Side-chain swaps in an antibody Fv modelled against a Magnetococcus protein

The target was a bacterial Ig-like domain-containing protein from Magnetococcus.

Target sequence: MSNCIDGTLGVNFTKRASRPDFQLGHTVRGNENTLWIYVLAAEAVATGSCTVNTTTYALTDAAGNHTAEAAFAAGEYGWVKQSAGLTV

Starting Fv, numbered sequentially along each chain: VH: QVQLVESGPEMRKPGESLKISCKTSGYNFLNYPIAWVRQLPGKGLQWMGIINPADGDTRYHPSVQGHVTMSTDSSLTTAYLQWSSLKASDTGIYYCARMGEPNTPDYDNQSWGQGTLVTVSS VL: DIQLTQSPDSLAVSLGERATINCKSSQSLFIKLLNINFLAWYQHKSGQPPKLLFFWASVRASGVSDRFSGSGSGTDFTLTIDNLQAEDVALYYCQHLRGKIWNFGQGTKLEIK

Computed backbone of the complex, before any changes:
Amino acid sequence: MSNCIDGTLGVNFTKRASRPDFQLGHTVRGNENTLWIYVLAAEAVATGSCTVNTTTYALTDAAGNHTAEAAFAAGEYGWVKQSAGLTV
Amino acid sequence: QVQLVESGPEMRKPGESLKISCKTSGYNFLNYPIAWVRQLPGKGLQWMGIINPADGDTRYHPSVQGHVTMSTDSSLTTAYLQWSSLKASDTGIYYCARMGEPNTPDYDNQSWGQGTLVTVSS
Amino acid sequence: DIQLTQSPDSLAVSLGERATINCKSSQSLFIKLLNINFLAWYQHKSGQPPKLLFFWASVRASGVSDRFSGSGSGTDFTLTIDNLQAEDVALYYCQHLRGKIWNFGQGTKLEIK
């Protein structure tokens, strides 16, 4: 189970919201030295591999360097996990 | 400098097993998915699938699902493609590729292996 | 599953002339929020890996001659090669980048007339 470990309050990695809880591009650290980034889904995104635009922080369903641990509907905000070793 | 070096040409008979490799260097292996693309004789390029080495998430094209297995070894920074039972129709050239981020200009930042010729005949 | 159909399957064009290759997608490749068409073009020469020519339908990849151009939106896309040179003889493929399975078109063989 993935959890925020850097002391940031209110982080839930599986929560999806129609309004942003955080600024787009906000990063937090999860267990097992993971990094997570706050994004906006530009389309429906299934669980698993996905792609983040690292300038606009838009999320698409295309396989890429990020992982969604819960699905997004289009227009939803939430967290995705970055590939190991990636710095933002 | 990013490099993907594939294993050498292979000749096999139908029903035999095979594992080919794609050794990577010059980048953080866990940061980028590896795709496999093949060219079959008389046919065009075929997307076979993609594996994310960070968590092993793997997506196969339906035409190869259940027939091939993609895997990685992070300690060797190597991706693998393997068959438990080859068919004559598997004859072709197999490319590995490190793909960039498709919704950013980073997509231009691709690296391809040189290709592995696999010949399957009786 | 999104399918791509290229036309023609093959064409022969005289040196210095214009070659035009079309690609039609079974579903729209446009994502409105991003204003991006998720289509790429590749050149594939025998003995070499595929070479990216364009992504997002019209954005030129690094090292690609300005004789090449990509255009189109939604479901209809075009690759154009002006002032055709001998080194342009190759197979050409469109590819979509929507979802997890990135199908290629069937390819177009370009030859010198």
């Amino acid at each position: 189970m993935s959890n925020c470990i850097d002391g940031t309050l209110g982080v839930n990695f599986t929560k999806r919201a129609s309004r942003p809880d955080f600024q787009l591009g906000h990063t937090v650290r999860g267990n097992e030295n993971t990094l997570w980034i706050y994004v906006l889904a530009a389309e429906a995104v299934a669980t698993g591999s996905c792609t983040v635009n690292t300038t606009t922080y838009a999320l698409t369903d295309a396989a890429g360097n990020h992982t969604a641990e819960a699905a997004f509907a289009a227009g939803e905000y939430g967290w995705v996990k970055q590939s190991a070793g990636l710095t933002v | 400098q990013v490099q993907l070096v594939e294993s050498g040409p292979e000749m096999r008979k139908p029903g035999e097993s095979l594992k080919i490799s794609c050794k990577t260097s010059g980048y953080n292996f866990l940061n980028y998915p590896i795709a496999w693309v093949r060219q079959l004789p008389g046919k065009g390029l075929q997307w076979m699938g993609i594996i994310n080495p960070a968590d092993g998430d793997t997506r196969y094209h339906p035409s190869v699902q259940g027939h091939v297995t993609m895997s990685t070894d992070s300690s060797l920074t190597t991706a693998y493609l393997q068959w438990s039972s080859l068919k004559a129709s598997d004859t072709g050239i197999y490319y590995c590729a490190r793909m960039g981020e498709p919704n950013t200009p980073d997509y231009d930042n691709q690296s391809w292996g040189q290709g592995t010729l696999v010949t399957v005949s009786s | 599953d999104i399918q791509l159909t290229q036309s023609p399957d093959s064409l022969a064009v005289s040196l210095g002339e214009r070659a035009t290759i079309n690609c039609k997608s079974s579903q729209s490749l446009f994502i409105k929020l991003l204003n991006i068409n998720f289509l790429a073009w590749y050149q594939h020469k025998s003995g070499q890996p595929p070479k990216l020519l364009f992504f997002w339908a019209s954005v030129r990849a690094s090292g690609v001659s300005d004789r090449f151009s990509g255009s189109g939106s939604g479901t209809d896309f075009t690759l154009t090669i002006d002032n055709l040179q001998a080194e342009d003889v190759a197979l050409y493929y469109c590819q979509h980048l929507r979802g997890k399975i990135w199908n290629f078109g069937q390819g177009t063989k370009l030859e010198i007339k």

All structures and outcomes described here came from computation, and none was measured.

The first trial put lysine in place of VH Leu30, and the prediction was essentially unchanged. The leucine, in CDR-H1, had rested against target Ala84, whereas the lysine only grazed neighboring Gly85. That small hydrophobic contact apparently counted for little. The starting sequence remained the working design.

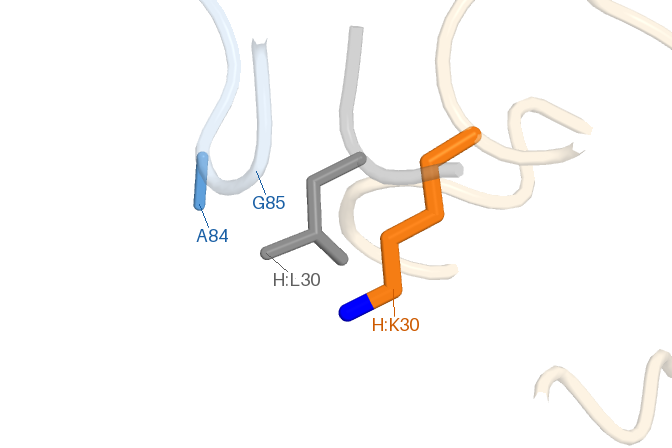
Lysine in place of VH Leu30 near target Ala84 and Gly85, with the old side chain in gray, the new one in orange and target residues in blue. These views use one predicted model apiece and draw its polar contacts as dashes; only those that persist from model to model count as bonds in the text.

Tyrosine in place of VH Pro102, in CDR-H3, was computed to be favorable. The proline had packed against target Thr51. The tyrosine kept that contact, reached Ala62 and hydrogen-bonded to Thr60, suggesting that a ring with a polar tip suited this patch of methyl and hydroxyl groups. Elsewhere, VH Asp55 gained a hydrogen bond to target Ser83, while packing on Ala63 and Ala84 was lost. The tyrosine was carried into the working design.

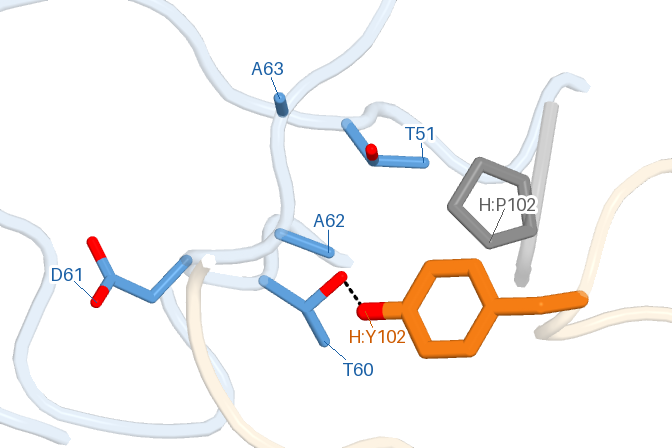
Tyrosine in place of VH Pro102, with target Thr51, Thr60, Asp61, Ala62 and Ala63.

The next trial combined glycine in place of VH Glu101 with leucine in place of VH Tyr102. It came out far behind in the prediction, and no reliable complex could be modelled. The glutamate had only skirted target residues Thr51 to Thr54. Glycine may have loosened CDR-H3, and leucine could not supply the tyrosine's hydrogen bond to Thr60, but neither explanation could be checked without a trustworthy structure.

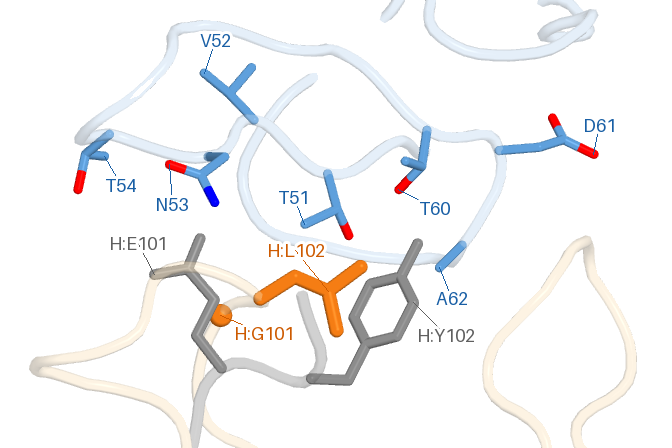
Glycine and leucine in place of VH Glu101 and Tyr102, with target Thr51 to Thr54 and Thr60 to Ala62.

Aspartate in place of VH Asn31, glutamate in place of VH Asp55 and leucine in place of VH Arg59 were together expected to help greatly. Asn31 had made little contact, but the aspartate hydrogen-bonded to both the side chain and backbone of target Thr87, while its own backbone bonded to Asn65. A carboxylate is well suited to accepting bonds from a hydroxyl and a backbone amide. In CDR-H2, the longer Glu55 traded a hydrogen bond to target Ser83 for packing against it and a bond to the Ala84 backbone. Leu59, like the arginine, hardly met the target. The gain could not be assigned to any one swap, and all three entered the working design.

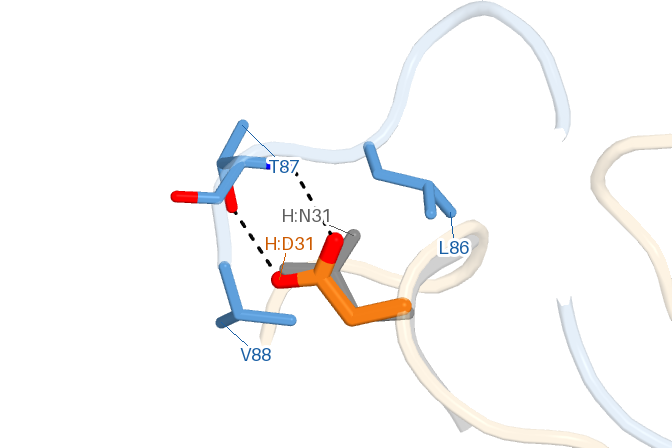
Aspartate in place of VH Asn31, with target Leu86, Thr87 and Val88.

With arginine in place of VL Gly99, in CDR-L3, the design came out behind in the prediction. The glycine had lain at the fringe of target Asp61 and Ala62. The arginine hydrogen-bonded to the backbone of Ala44 but formed no salt bridge with nearby Glu43 or Asp61. The contacts did not explain the setback, although the loop may have needed glycine's flexibility.

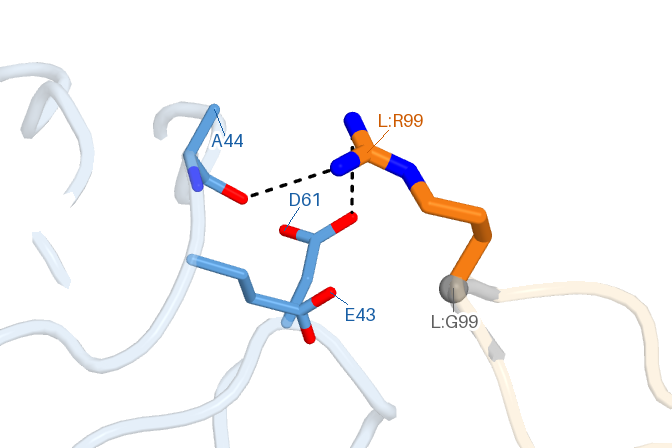
Arginine in place of VL Gly99, with target Glu43, Ala44 and Asp61.

Arginine in place of the adjacent VL Lys100 was also computed to be unfavorable. The lysine had formed a salt bridge with target Asp61 and hydrogen bonds to the backbones of Ser49 and Asp61. Arginine kept the Ser49 bond and still lay against Asp61, but lost both the salt bridge and the backbone bond there. The site seemed to fit a compact ammonium group better than a broad guanidinium of the same charge.

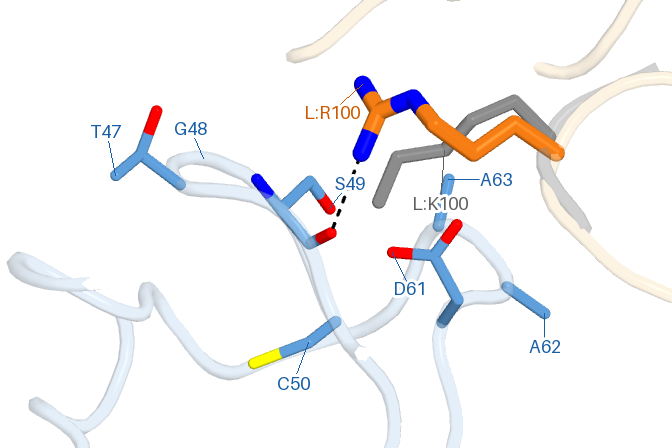
Arginine in place of VL Lys100, with target Thr47 to Cys50 and Asp61 to Ala63.

Tryptophan in place of VH Asp31, phenylalanine in place of VL Leu34 and tyrosine in place of VL Gly99 were jointly expected to hurt badly. Phe34 added target Ala58 to the leucine's contact with Ala42, and Tyr99 engaged Glu43. Trp31, however, kept only the backbone bond to Asn65 and gave up the hydrogen bonds to Thr87, and VH Asn28 and Leu30 lost their packing on the same target loop. The added aromatic contacts plausibly failed to repay those losses.

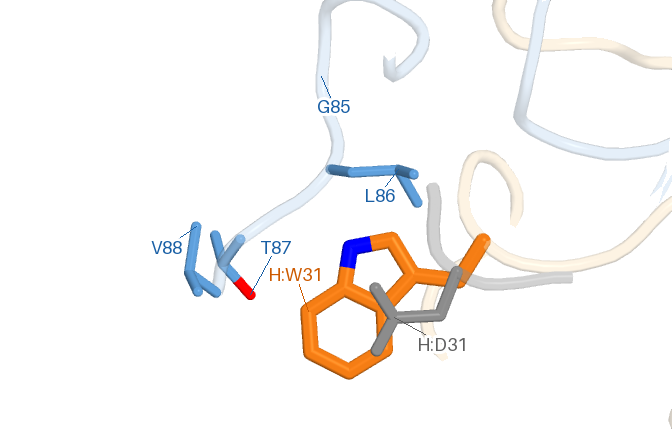
Tryptophan in place of VH Asp31, with target Gly85 to Val88.

Another trial introduced isoleucine in place of VH Asp31, phenylalanine in place of VL Ile31 and lysine in place of VL Leu33. The result was computed to be strongly unfavorable, with no dependable placement on the target. Isoleucine lacked the polar atoms that had held target Thr87, and the CDR-L1 swaps altered both the shape and charge of the residues covering Ala42. Any of these could have contributed.

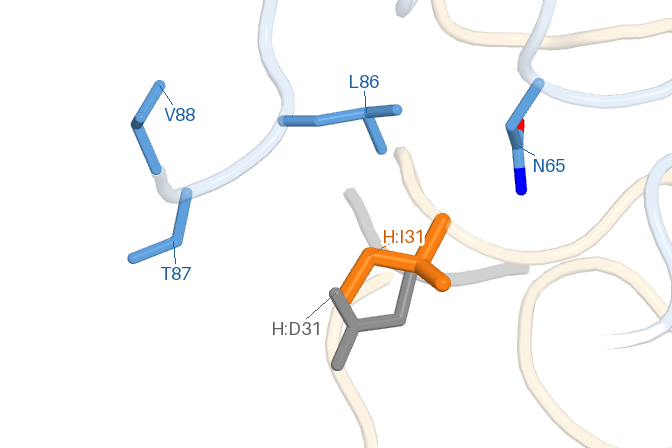
Isoleucine in place of VH Asp31, with target Asn65, Leu86, Thr87 and Val88.

Tyrosine in place of VH Asn52, paired with valine in place of VH Thr104, came out far behind in the prediction. The asparagine, in CDR-H2, had hydrogen-bonded to target Asn65 and the Gly64 backbone. Tyrosine kept the Gly64 bond and packed on Ala63 and Gly64, but lost Asn65. Valine, though similar in shape to threonine, did not maintain its contact with target Asn53. Both positions may have been better served by small polar side chains.

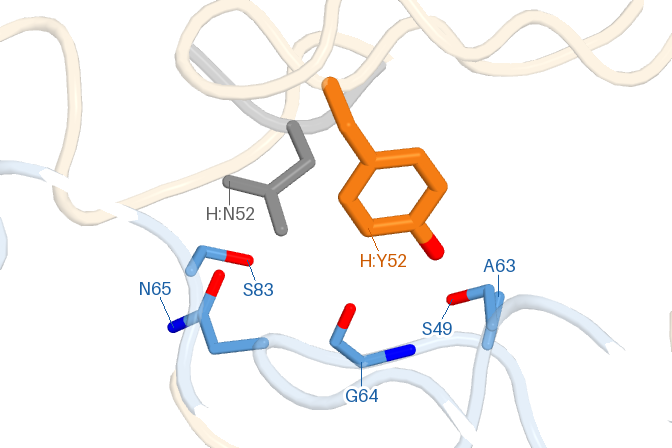
Tyrosine in place of VH Asn52, with target Ser49, Ala63, Gly64, Asn65 and Ser83.

Leucine in place of VH Ile50, alanine in place of VH Leu59 and asparagine in place of VL Ile31 made up the next trial, which was expected to hurt considerably. Leu50 sat more closely against target Ala63 than the isoleucine had, while Ala59 lost the leucine's faint contact there. VL Asn31 exchanged packing on target Ala42 and Glu43 for a hydrogen bond to the Ala42 backbone, and VH Glu55 lost its bond to Ala84. Reduced nonpolar cover over Ala42 was one possible cause, though the mixed gains and losses left this uncertain.

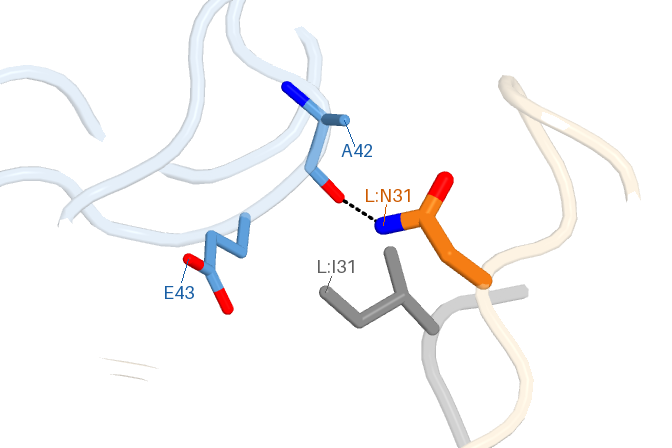
Asparagine in place of VL Ile31, with target Ala42 and Glu43.

A variant carrying phenylalanine in place of VH Tyr102, glutamate in place of VH Asn103 and leucine in place of VL Ile31 was computed to be highly unfavorable. It yielded no credible bound structure. Phenylalanine lacked the hydroxyl available for bonding to target Thr60, glutamate brought length and charge to a position fitted against Asn53, and leucine changed the branching next to Ala42. Their separate effects remained unknown.

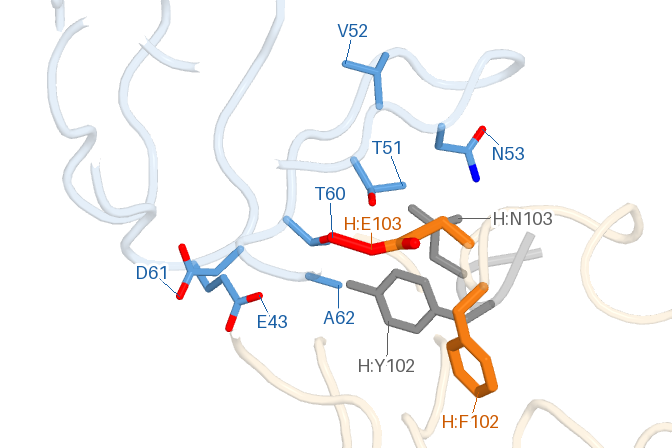
Phenylalanine and glutamate in place of VH Tyr102 and Asn103, with target Glu43, Thr51 to Asn53 and Thr60 to Ala62.

Asparagine in place of VH Tyr102, threonine in place of VH Asn103 and asparagine in place of VL Gly99 left the design far behind in the prediction. Asn102 only brushed target Thr51, Thr60 and Ala62, which the tyrosine had engaged. Thr103 preserved the backbone bond to Asn53 but shifted its packing from that residue to Thr60, and VL Asn99 remained as peripheral as the glycine. The likeliest reading was that CDR-H3 had loosened its hold on Thr51 and Asn53 without adequate replacement.

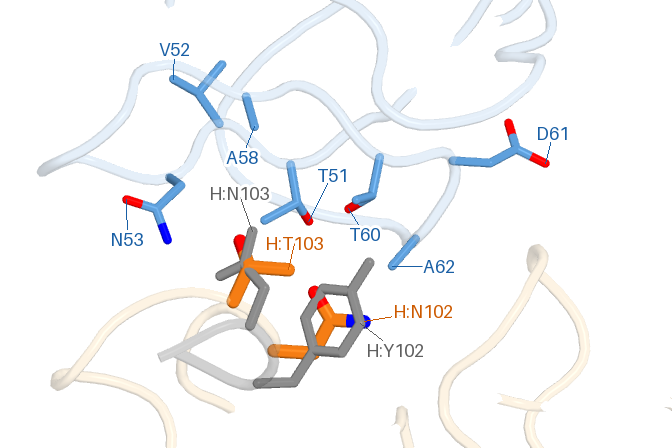
Asparagine and threonine in place of VH Tyr102 and Asn103, with target Thr51 to Asn53, Ala58 and Thr60 to Ala62.

Glutamine in place of VH Asn28, phenylalanine in place of VH Asp31 and aspartate in place of VH Asn52 were together expected to hurt severely. Gln28 lost the asparagine's contact with target Thr87. Phe31 packed on Gly85 and Leu86 and kept the backbone bond to Asn65, but could not reproduce the aspartate's bonds to Thr87. Asp52 bonded to Ser83 instead of Gly64 and Asn65. As with tryptophan at VH position 31, the release of Thr87 was a plausible cause, though it was not isolated.

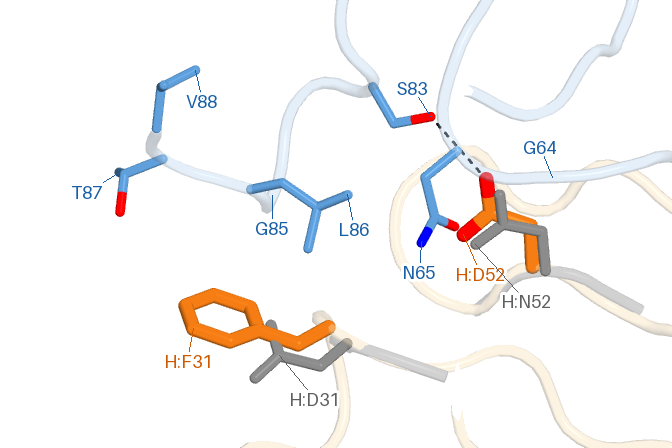
Phenylalanine and aspartate in place of VH Asp31 and Asn52, with target Gly64, Asn65, Ser83 and Gly85 to Val88.

Glutamine in place of VH Glu101, together with serine in place of VH Tyr102, came out ahead in the prediction. The glutamate had only just reached target Val52, whereas the glutamine packed against Thr51 and hydrogen-bonded to it, perhaps because a neutral amide can both donate and accept and is easier to bury. Serine gave up the tyrosine's bond to Thr60 and most of its packing. VH Asn103, however, gained a bond to the target Ala58 backbone, and VH Asp31 gained packing on Leu86. The ring at position 102 thus appeared dispensable when a neighbor took over Thr51. The pair was carried into the working design.

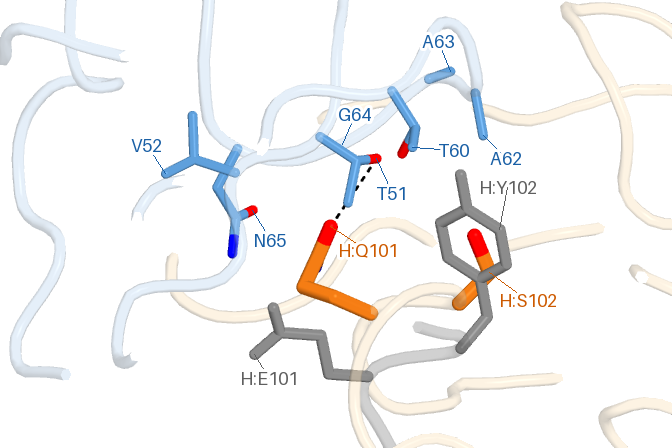
Glutamine and serine in place of VH Glu101 and Tyr102, with target Thr51, Val52, Thr60 and Ala62 to Asn65.

Glutamate in place of VH Asn103 and lysine in place of VL Arg98 were computed to be very unfavorable in combination. The asparagine had hydrogen-bonded to target Thr60 and the Ala58 backbone, and through its own backbone to Asn53. Glutamate retained only packing on Asn53. The lysine, shorter than arginine, failed to keep the salt bridge with target Glu43, and several CDR-H1 contacts also disappeared. Both swaps removed polar interactions, so either could have driven the decline.

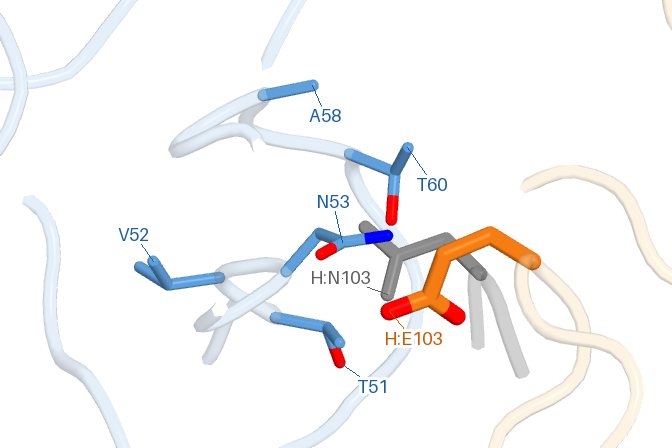
Glutamate in place of VH Asn103, with target Thr51, Val52, Asn53, Ala58 and Thr60.

Tyrosine in place of VL Leu33 was expected to hurt. It kept the leucine's contact with target Ala42 and extended to Ala74 and Gly75. Elsewhere, VH Asn52 gained a bond to the target Gly64 backbone, but VH Asn103 lost its bond to Ala58. The larger ring may have shifted the Fv slightly, although the contacts gave no clear explanation.

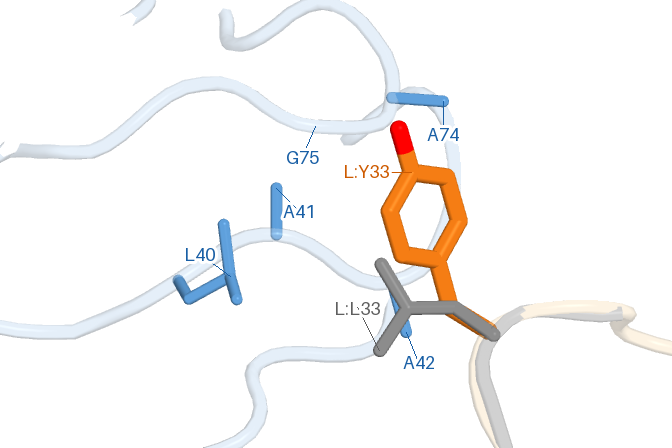
Tyrosine in place of VL Leu33, with target Leu40, Ala41, Ala42, Ala74 and Gly75.

The best design overall was the working design that emerged from the Gln101 and Ser102 trial. It carried VH Asp31, Glu55, Leu59, Gln101 and Ser102, with VL unchanged. It came out far ahead of the start in the prediction, and its interface was modelled with confidence.

Final Fv: VH: QVQLVESGPEMRKPGESLKISCKTSGYNFLDYPIAWVRQLPGKGLQWMGIINPAEGDTLYHPSVQGHVTMSTDSSLTTAYLQWSSLKASDTGIYYCARMGQSNTPDYDNQSWGQGTLVTVSS VL: DIQLTQSPDSLAVSLGERATINCKSSQSLFIKLLNINFLAWYQHKSGQPPKLLFFWASVRASGVSDRFSGSGSGTDFTLTIDNLQAEDVALYYCQHLRGKIWNFGQGTKLEIK

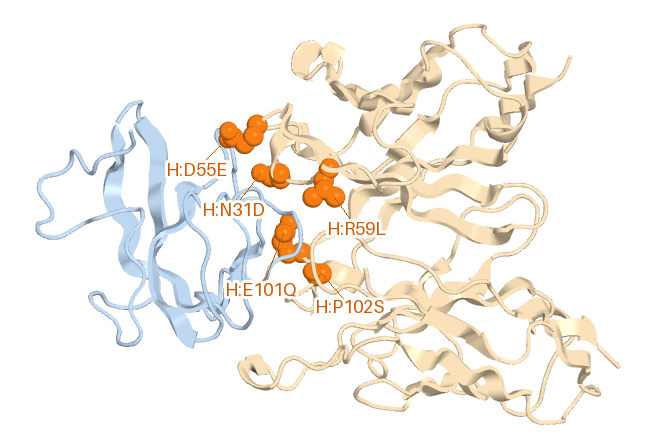
The final complex, with the target in pale blue, the Fv in pale orange and the side chains that differ from the start as orange spheres.

On this target, the predictions favored well-placed polar groups over added bulk. The target loop from Ser83 to Val88 was best met by VH Asp31 and Asn28 at Thr87, Asn52 at Ser83 and Glu55 at the Ala84 backbone. The strands bearing Thr51, Asn53, Ala58 and Thr60 suited neutral amides at VH positions 101 and 103, supported by Thr104, with serine sufficient at 102 beside Gln101. The target's acids were paired with specific bases, VL Arg98 for Glu43 and VL Lys100 for Asp61. Aliphatic VL Ile31, Leu33 and Leu34 covered target Ala42, and VL Trp102 lay on Ala62.

Single swaps argued against arginine at VL positions 99 and 100 and tyrosine at VL position 33. With less certainty, because they were tried only in combinations, the predictions also disfavored hydrophobic residues at VH position 31, replacement of VH Asn52, VH Asn103 or VL Ile31, and lysine at VL position 98. Keeping a charge or enlarging a contact was generally not enough when an existing hydrogen bond or salt bridge was lost without replacement.